# Nanobody design against NADH-quinone oxidoreductase subunit C

The target is NADH-quinone oxidoreductase subunit C from a Nitrososphaeria archaeon.

Target sequence, possibly a single domain: MNEDEIITSLKNRFGERVHNSKIAKPRRVYVEVDASIIREALSYMRGSLGFDHLSTITGLDSEERIELIYHIVCGNSIVVSMKTNVLKTNPKIGSISDIYVTAELYEREVYDLLGVRFEEHPNLSRLILPEDWPENLHPLRKEATLEQIKSRLSMNGDGINERFND

Starting nanobody, numbered sequentially rather than by an antibody scheme: QVQLVESGGGLVQPRGSLRLSCAASGFTFSEARVSWYRQAPGKEREMVSTIIAPLNSKNYSDSVKGRFTISRDNAKNTVYLHMNSLKPEDTAVYYCNAAVGLRDPWGQGTQVTVSS

This is the structural model for those sequences.
Amino acid sequence: MNEDEIITSLKNRFGERVHNSKIAKPRRVYVEVDASIIREALSYMRGSLGFDHLSTITGLDSEERIELIYHIVCGNSIVVSMKTNVLKTNPKIGSISDIYVTAELYEREVYDLLGVRFEEHPNLSRLILPEDWPENLHPLRKEATLEQIKSRLSMNGDGINERFND
Amino acid sequence: QVQLVESGGGLVQPRGSLRLSCAASGFTFSEARVSWYRQAPGKEREMVSTIIAPLNSKNYSDSVKGRFTISRDNAKNTVYLHMNSLKPEDTAVYYCNAAVGLRDPWGQGTQVTVSS
């Protein structure tokens, strides 16, 4: 199984919902899919093509959208980076923790830091940030500058400011 | 109901041949990753051969390369293992496994015995 066969297989299975595929370098495939098919596409990759390992989920704020990149591996050989995105104003997508059990913690990290809600996640709760962190303040979003975080912490009047001040 | 049924096992002389069949019901092999495994008495189950149906990609363990061939017949929804040049070391229960999406069914196994 080589990189071109993987891309061709995805395009044959999912059609125009697969975009911007490329072989970035040997054994590294990048592909973009519509958010609506992310669960079905990852199920196909794991079950049919043998991408049994999820290395991580990367989140990135790209202004109007939050980009999500699922990094999956077949053996120790081929890495596929499957990218999708959601609207930042309605940042929700189906959880894939039933497809890759390790996604449970990765999705909690993205929820915590970027505010993406993973529908049907078994326990979508805060993982990284302190329990008393302001609700809806997601530090990896572009609008969450250091200055704005300090302002929100000051408005709450609690001990959060001490954690950001030396 | 998803089921796999293996057949075609039996007793065979050394250097003989057998064809094992794995028939699926409740799903189709067209998107499946189908594997043959075997387990000899007192040993762990080991992979023998795999076919990735969407890619028509085939893989074999070193111990069976050049002697065994995996194939499929989509019309019969069946995967075959063609075993040639059989050795006493090939004696085992042979299992079929299929992966499609989140499903990973196993068959009940079929005994292959190669007389010494």

All structures and binding outcomes here are computational predictions, not assay results.

## 1. R33I/L55D

Put simply, R33I/L55D is predicted to make this binder stick to the target less tightly. In the starting design, CDR1 residue Arg33 hydrogen-bonds to the backbone of target Gly47, lies against Ser48 and Gly50, and forms a salt bridge with Asp52. Leu55 in CDR2 rests on target Met1, Glu5 and Leu49.

The variant has no reliable docked structure. Isoleucine cannot supply arginine's polar bonds, and aspartate would bring negative charge to a largely nonpolar patch beside Glu5, so either mutation could be responsible. The starting design remains the incumbent.

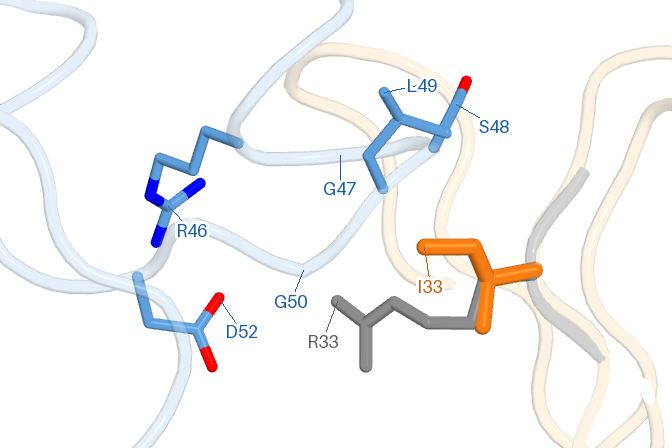
R33I, overlaid on the earlier pose near target Gly47, Ser48, Gly50 and Asp52, with the old side chain gray, the new one orange and target residues blue. Here and below, any dashes link polar atoms that lie close in one sampled model; the text goes by what most predictions agree on, which may be fewer bonds.

## 2. E31Q/P54V

Relative to the incumbent, E31Q/P54V is predicted to bind worse. Glu31 in CDR1 lies along target Arg13, pairs with its charge and makes a backbone hydrogen bond to Ser48, while Pro54 in CDR2 sits against target Tyr44.

The variant's placement is uncertain. Glutamine gives up the charge needed for the salt bridge, and valine removes proline's restraint on the loop. Their effects cannot be separated, and neither is kept.

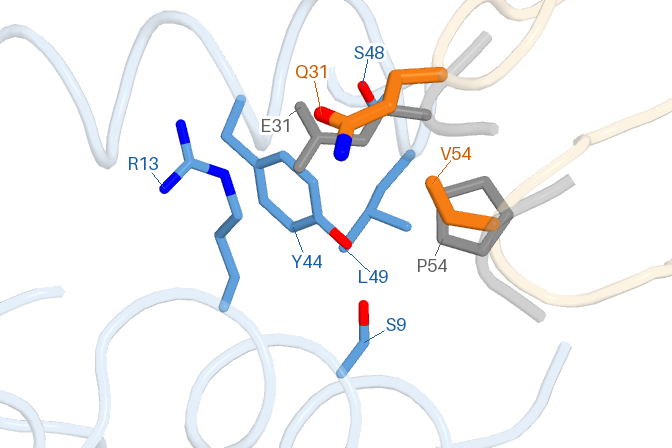
E31Q/P54V with target Arg13, Tyr44, Ser48 and Leu49.

## 3. A53V

Per the model, A53V probably boosts affinity for the target. Neither alanine nor valine at this CDR2 position touches the target consistently, so the contacts do not explain the gain. The larger, branched side chain may steady the loop that presents Pro54 and Leu55. This variant becomes the incumbent.

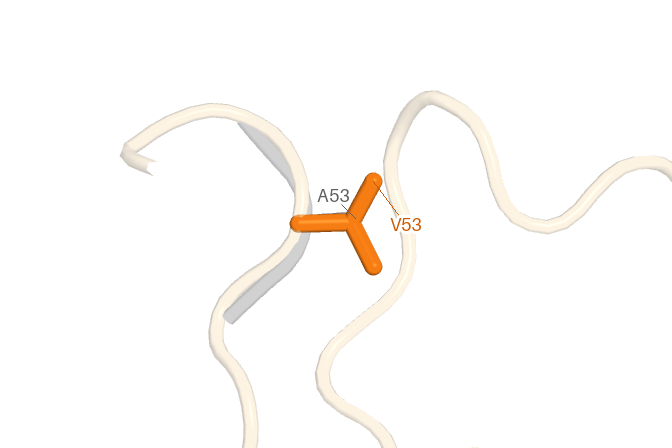
A53V, with no target residue near enough to show.

## 4. E31D

With E31D, the binder likely ranks below the incumbent in predicted binding. Aspartate preserves the salt bridge with target Arg13, the contact with Tyr44 and the backbone hydrogen bond to Ser48. What it loses is glutamate's close packing against Arg13. Charge alone therefore seems insufficient, and the extra methylene may let glutamate lie along the arginine. Glu31 stays.

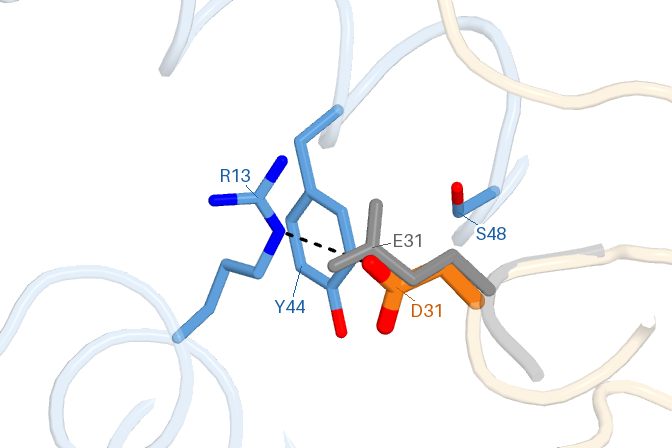
E31D beside target Arg13, Tyr44 and Ser48.

## 5. L102H

L102H is expected to make this binder hold the target far less tightly. Leu102 in CDR3 makes a hydrophobic contact with target Ile99, whereas histidine only grazes Ser43, Arg46, Asp98 and Ile99. A flat, polar ring is plausibly a poor substitute for an aliphatic side chain against isoleucine. The mutation is dropped.

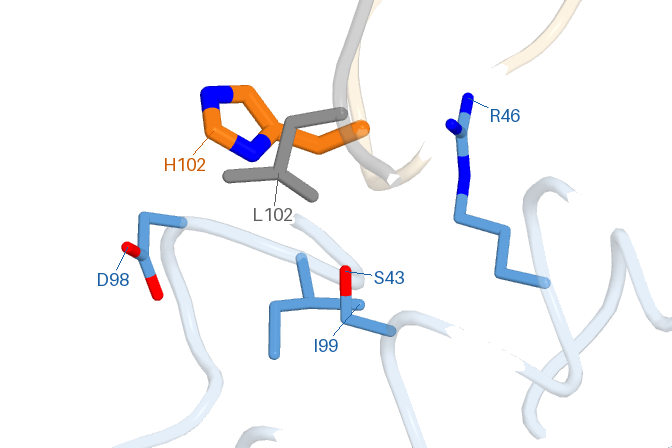
L102H among target Ser43, Arg46, Asp98 and Ile99.

## 6. K58T/G101F

Compared with the incumbent, K58T/G101F is predicted to bind better. Gly101 in CDR3 only brushes target Ser43, Arg46 and Gly47. Phe101 settles against the target's helical residues Glu40, Ser43 and Tyr44 and makes a backbone hydrogen bond to Ser48, and the neighboring binder Leu102 now reaches Ser43 too. Position 58 in CDR2 has no stable target contact as lysine or threonine.

An aromatic ring covering surface that glycine left open is the likelier explanation, although neither mutation is tested alone. Both pass into the new incumbent.

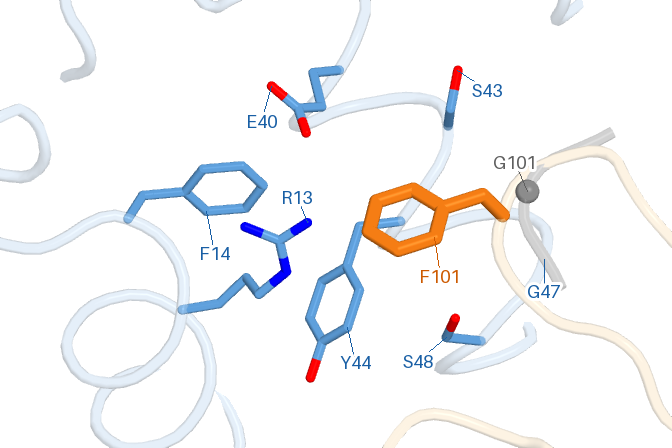
G101F with target Arg13, Phe14, Glu40, Ser43, Tyr44 and Ser48.

## 7. T28D

According to the model, T28D probably leaves affinity about where it was. This CDR1 position makes no lasting contact with the target before or after, so the new charge has no evident partner. Elsewhere, binder Phe101 picks up target Phe14, without a clear predicted benefit. The incumbent keeps Thr28.

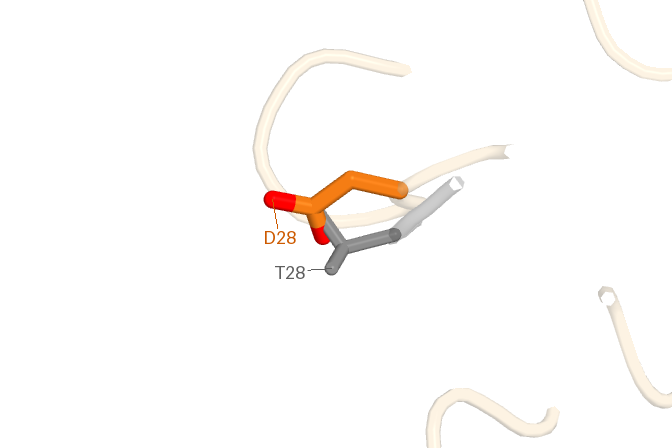
T28D, with no target residue within drawing distance.

## 8. V100N

With V100N, the binder likely falls far below the incumbent in predicted binding. Val100 in CDR3 only skims target Ser48, and the asparagine variant cannot be placed with confidence. So light a contact does not account for so large a loss. A nonpolar side chain here may help shape the loop that carries Phe101 and Leu102. Val100 is retained.

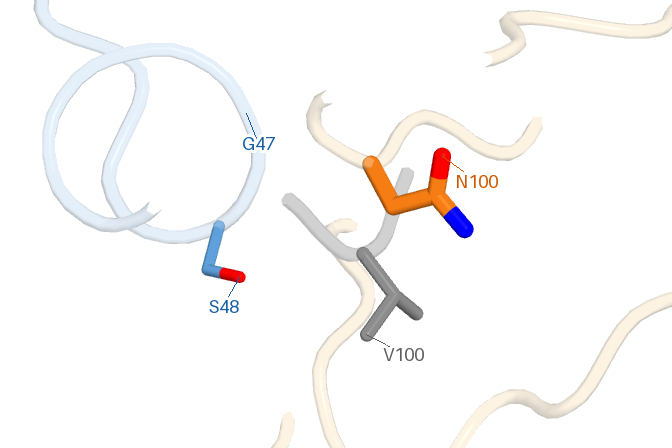
V100N near target Gly47 and Ser48.

## 9. P54I

In short, P54I is predicted to leave this binder sticking about as tightly as before. In the incumbent, Pro54 rests on target Leu49, while isoleucine makes only glancing contact with Tyr44. Binder Arg33 gains a salt bridge with target Asp52, and binder Ile52 reaches Met1. Meanwhile, binder Glu31 loses its packing on target Arg13 and Leu55 slips off Leu49.

These shifts appear to cancel, and they suggest that proline is not essential here. The incumbent is unchanged.

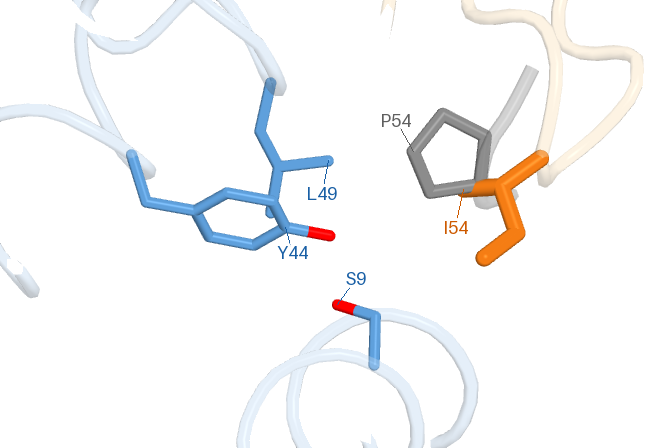
P54I with target Ser9, Tyr44 and Leu49.

## 10. I52P/L55P

Against the incumbent, I52P/L55P is expected to bind far worse. Both original CDR2 side chains lean on target Leu49, and Leu55 also covers Met1 and Glu5. No dependable pose emerges for the variant. Proline has less reach, lacks a backbone NH and restricts the chain, so these mutations may both strip hydrophobic contact and distort the loop. Neither is carried forward.

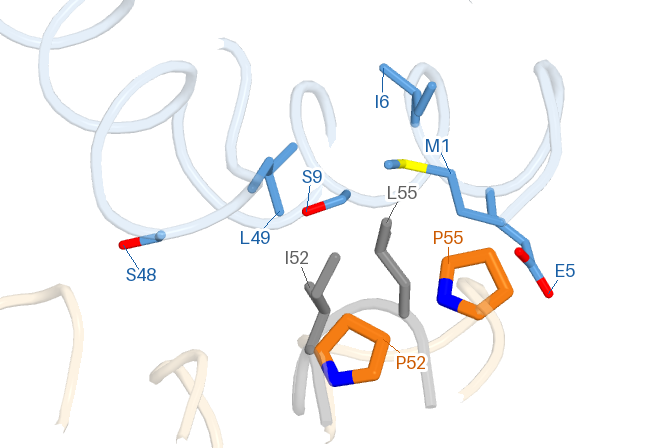
I52P/L55P, overlaid on the earlier pose near target Met1, Glu5, Ile6 and Leu49.

## 11. L102H

Per the model, L102H probably lowers affinity again, this time in the design carrying Phe101. Leu102 lies against target Ser43 and Ile99. Histidine exchanges that packing for a backbone hydrogen bond to Ser43, and binder Arg33 gains the salt bridge with target Asp52.

The predicted loss is milder than in variant 5, but the polar gains apparently do not make up for the hydrophobic contact with Ile99. Leu102 stays.

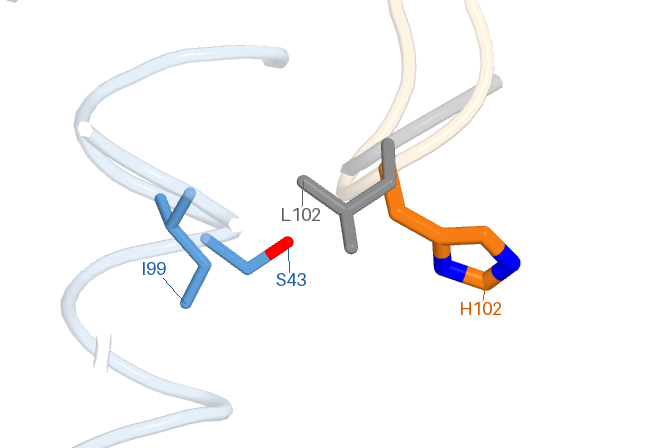
L102H beside target Ser43 and Ile99.

## 12. F29I

With F29I, the binder likely ranks above the incumbent in predicted binding. Neither side chain at this CDR1 position engages the target steadily, so the contacts offer no explanation. This position commonly faces into the nanobody fold, and a smaller hydrophobic residue might adjust how the loop presents Glu31 and Arg33. The variant takes over as incumbent.

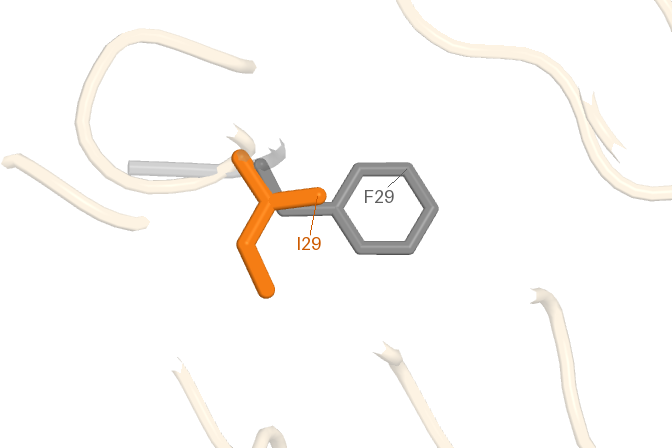
F29I, with no target residue close enough to appear.

## 13. L55D/F101W

Put simply, L55D/F101W is predicted to loosen the binder's grip greatly. In the incumbent, Leu55 covers target Met1, Glu5, Ile6 and Leu49. Phe101 fits against target Arg13, Glu40, Ser43 and Tyr44 and keeps its backbone hydrogen bond to Ser48.

The variant yields no trustworthy complex. Aspartate seems as ill-suited to the nonpolar patch as in variant 1, and tryptophan may be too bulky for the phenylalanine site. Because L55D could explain the loss by itself, tryptophan's effect remains unknown. Both are discarded.

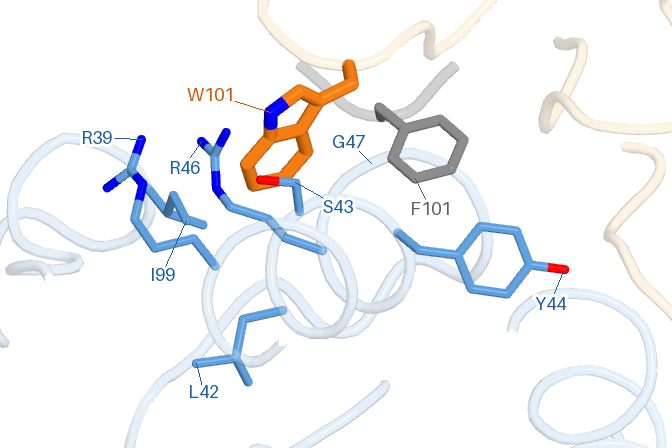
F101W, overlaid on the earlier pose near target Arg39, Leu42, Ser43, Tyr44 and Arg46.

## 14. T28D

Relative to the incumbent, which now carries Ile29, T28D is predicted to bind about the same. Once again, neither threonine nor aspartate has a steady partner on the target. The agreement with variant 7 suggests that this position tolerates a negative charge without profiting from it. Thr28 remains.

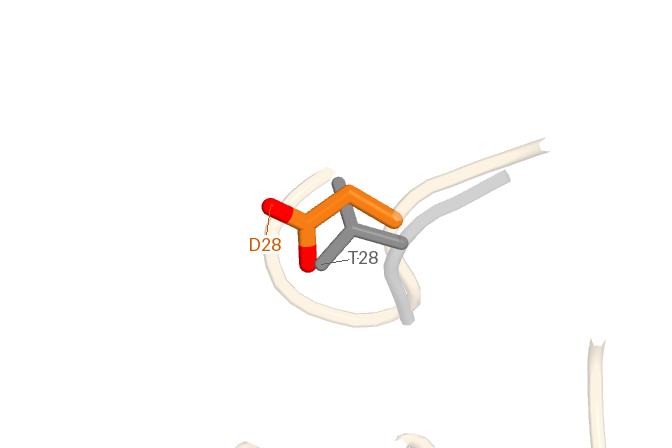
T28D, with no target residue in range of the close-up.

## 15. P54E/L55I

By the model's estimate, P54E/L55I probably lowers affinity sharply. Pro54 sits on target Tyr44 and Leu49, next to Leu55 on Met1, Glu5, Ile6 and Leu49. The variant has no well-defined position on the target.

Since isoleucine is tolerated at position 54, glutamate's charge on this hydrophobic surface is a more plausible problem than the loss of proline. Isoleucine at 55 also branches closer to the backbone than leucine and may fit poorly. The causes cannot be separated, and the incumbent stands.

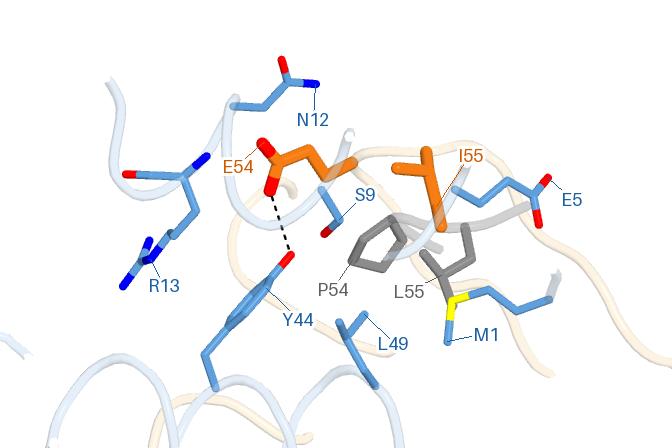
P54E/L55I with target Met1, Glu5, Arg13, Tyr44 and Leu49.

## 16. A99N/V100W

With A99N/V100W, the binder likely moves above the incumbent in predicted binding. In CDR3, Asn99 lies against target Gly47 just as alanine does, and Trp100, like valine, only brushes Ser48. These unchanged contacts do not explain the gain.

Taken with V100N, the result is consistent with a largely nonpolar residue at position 100 supporting the loop, but neither mutation can be credited alone. Both enter the new incumbent.

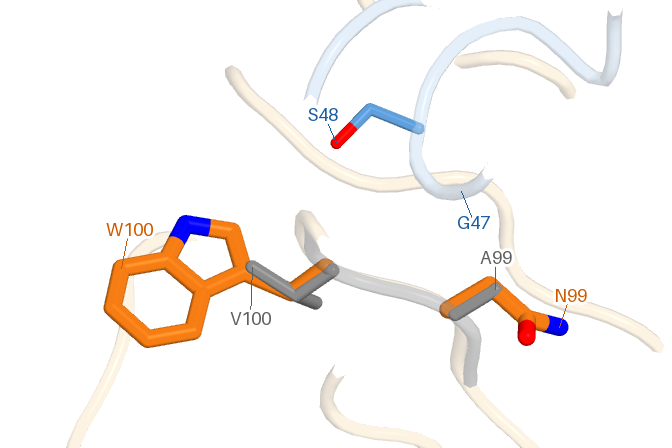
A99N/V100W near target Gly47 and Ser48.

## 17. S57M/F101A

Simply stated, S57M/F101A is expected to make this binder stick far less tightly. Ser57 in CDR2 has only a faint contact with target Met1. Phe101 nestles among target Arg13, Phe14, Glu40, Ser43 and Tyr44, with its backbone hydrogen bond to Ser48.

The variant cannot be docked convincingly. Alanine would leave the ring's site mostly empty, which is the likelier cause, though methionine at 57 may contribute. Neither mutation is kept.

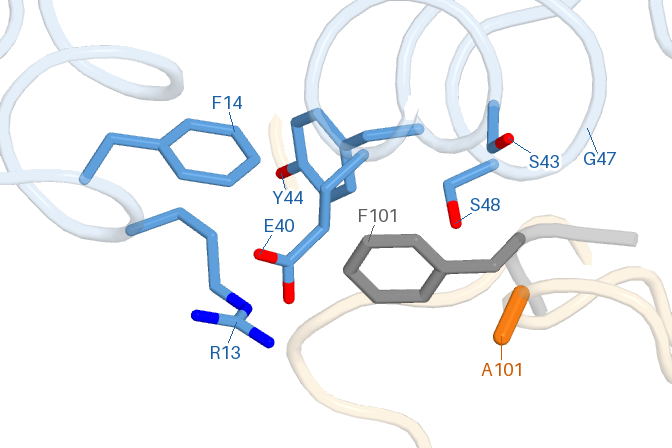
F101A, overlaid on the earlier pose among target Arg13, Phe14, Glu40, Ser43 and Tyr44.

## The final design

The best design is variant 16, which carries F29I/A53V/K58T/A99N/V100W/G101F. It is predicted to bind far better than the starting nanobody, and its interface is modelled with confidence.

Final sequence: QVQLVESGGGLVQPRGSLRLSCAASGFTISEARVSWYRQAPGKEREMVSTIIVPLNSTNYSDSVKGRFTISRDNAKNTVYLHMNSLKPEDTAVYYCNANWFLRDPWGQGTQVTVSS

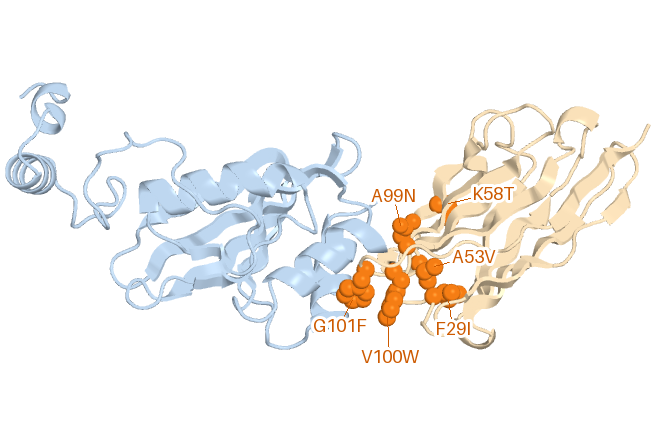
The final complex, with the target pale blue, the binder pale orange and side chains that differ from the start as orange spheres.

## What this target wants from a binder

The predictions favor nonpolar side chains on a mostly helical surface of the target. In CDR3, that means phenylalanine at 101 against target Arg13, Phe14, Glu40, Ser43 and Tyr44, and leucine at 102 against Ser43 and Ile99. In CDR2, Ile52, Pro54 and Leu55 gather around target Leu49, with Leu55 extending to Met1, Glu5 and Ile6.

The favored polar anchors are in CDR1. Glu31 has both the charge and the length to engage target Arg13, and Arg33 hydrogen-bonds to the backbone of target Gly47, beside binder Asn99. Away from firm contact, the predictions favor Ile29 and Val53 and suggest keeping position 100 hydrophobic, perhaps for loop support.

They disfavor aspartate at 31, asparagine at 100 and histidine at 102, each tested alone. With less certainty, because these mutations come in pairs, they also argue against acidic residues at 54 or 55, proline at 52 or 55, removing the charge at 31 or 33, and shrinking Phe101.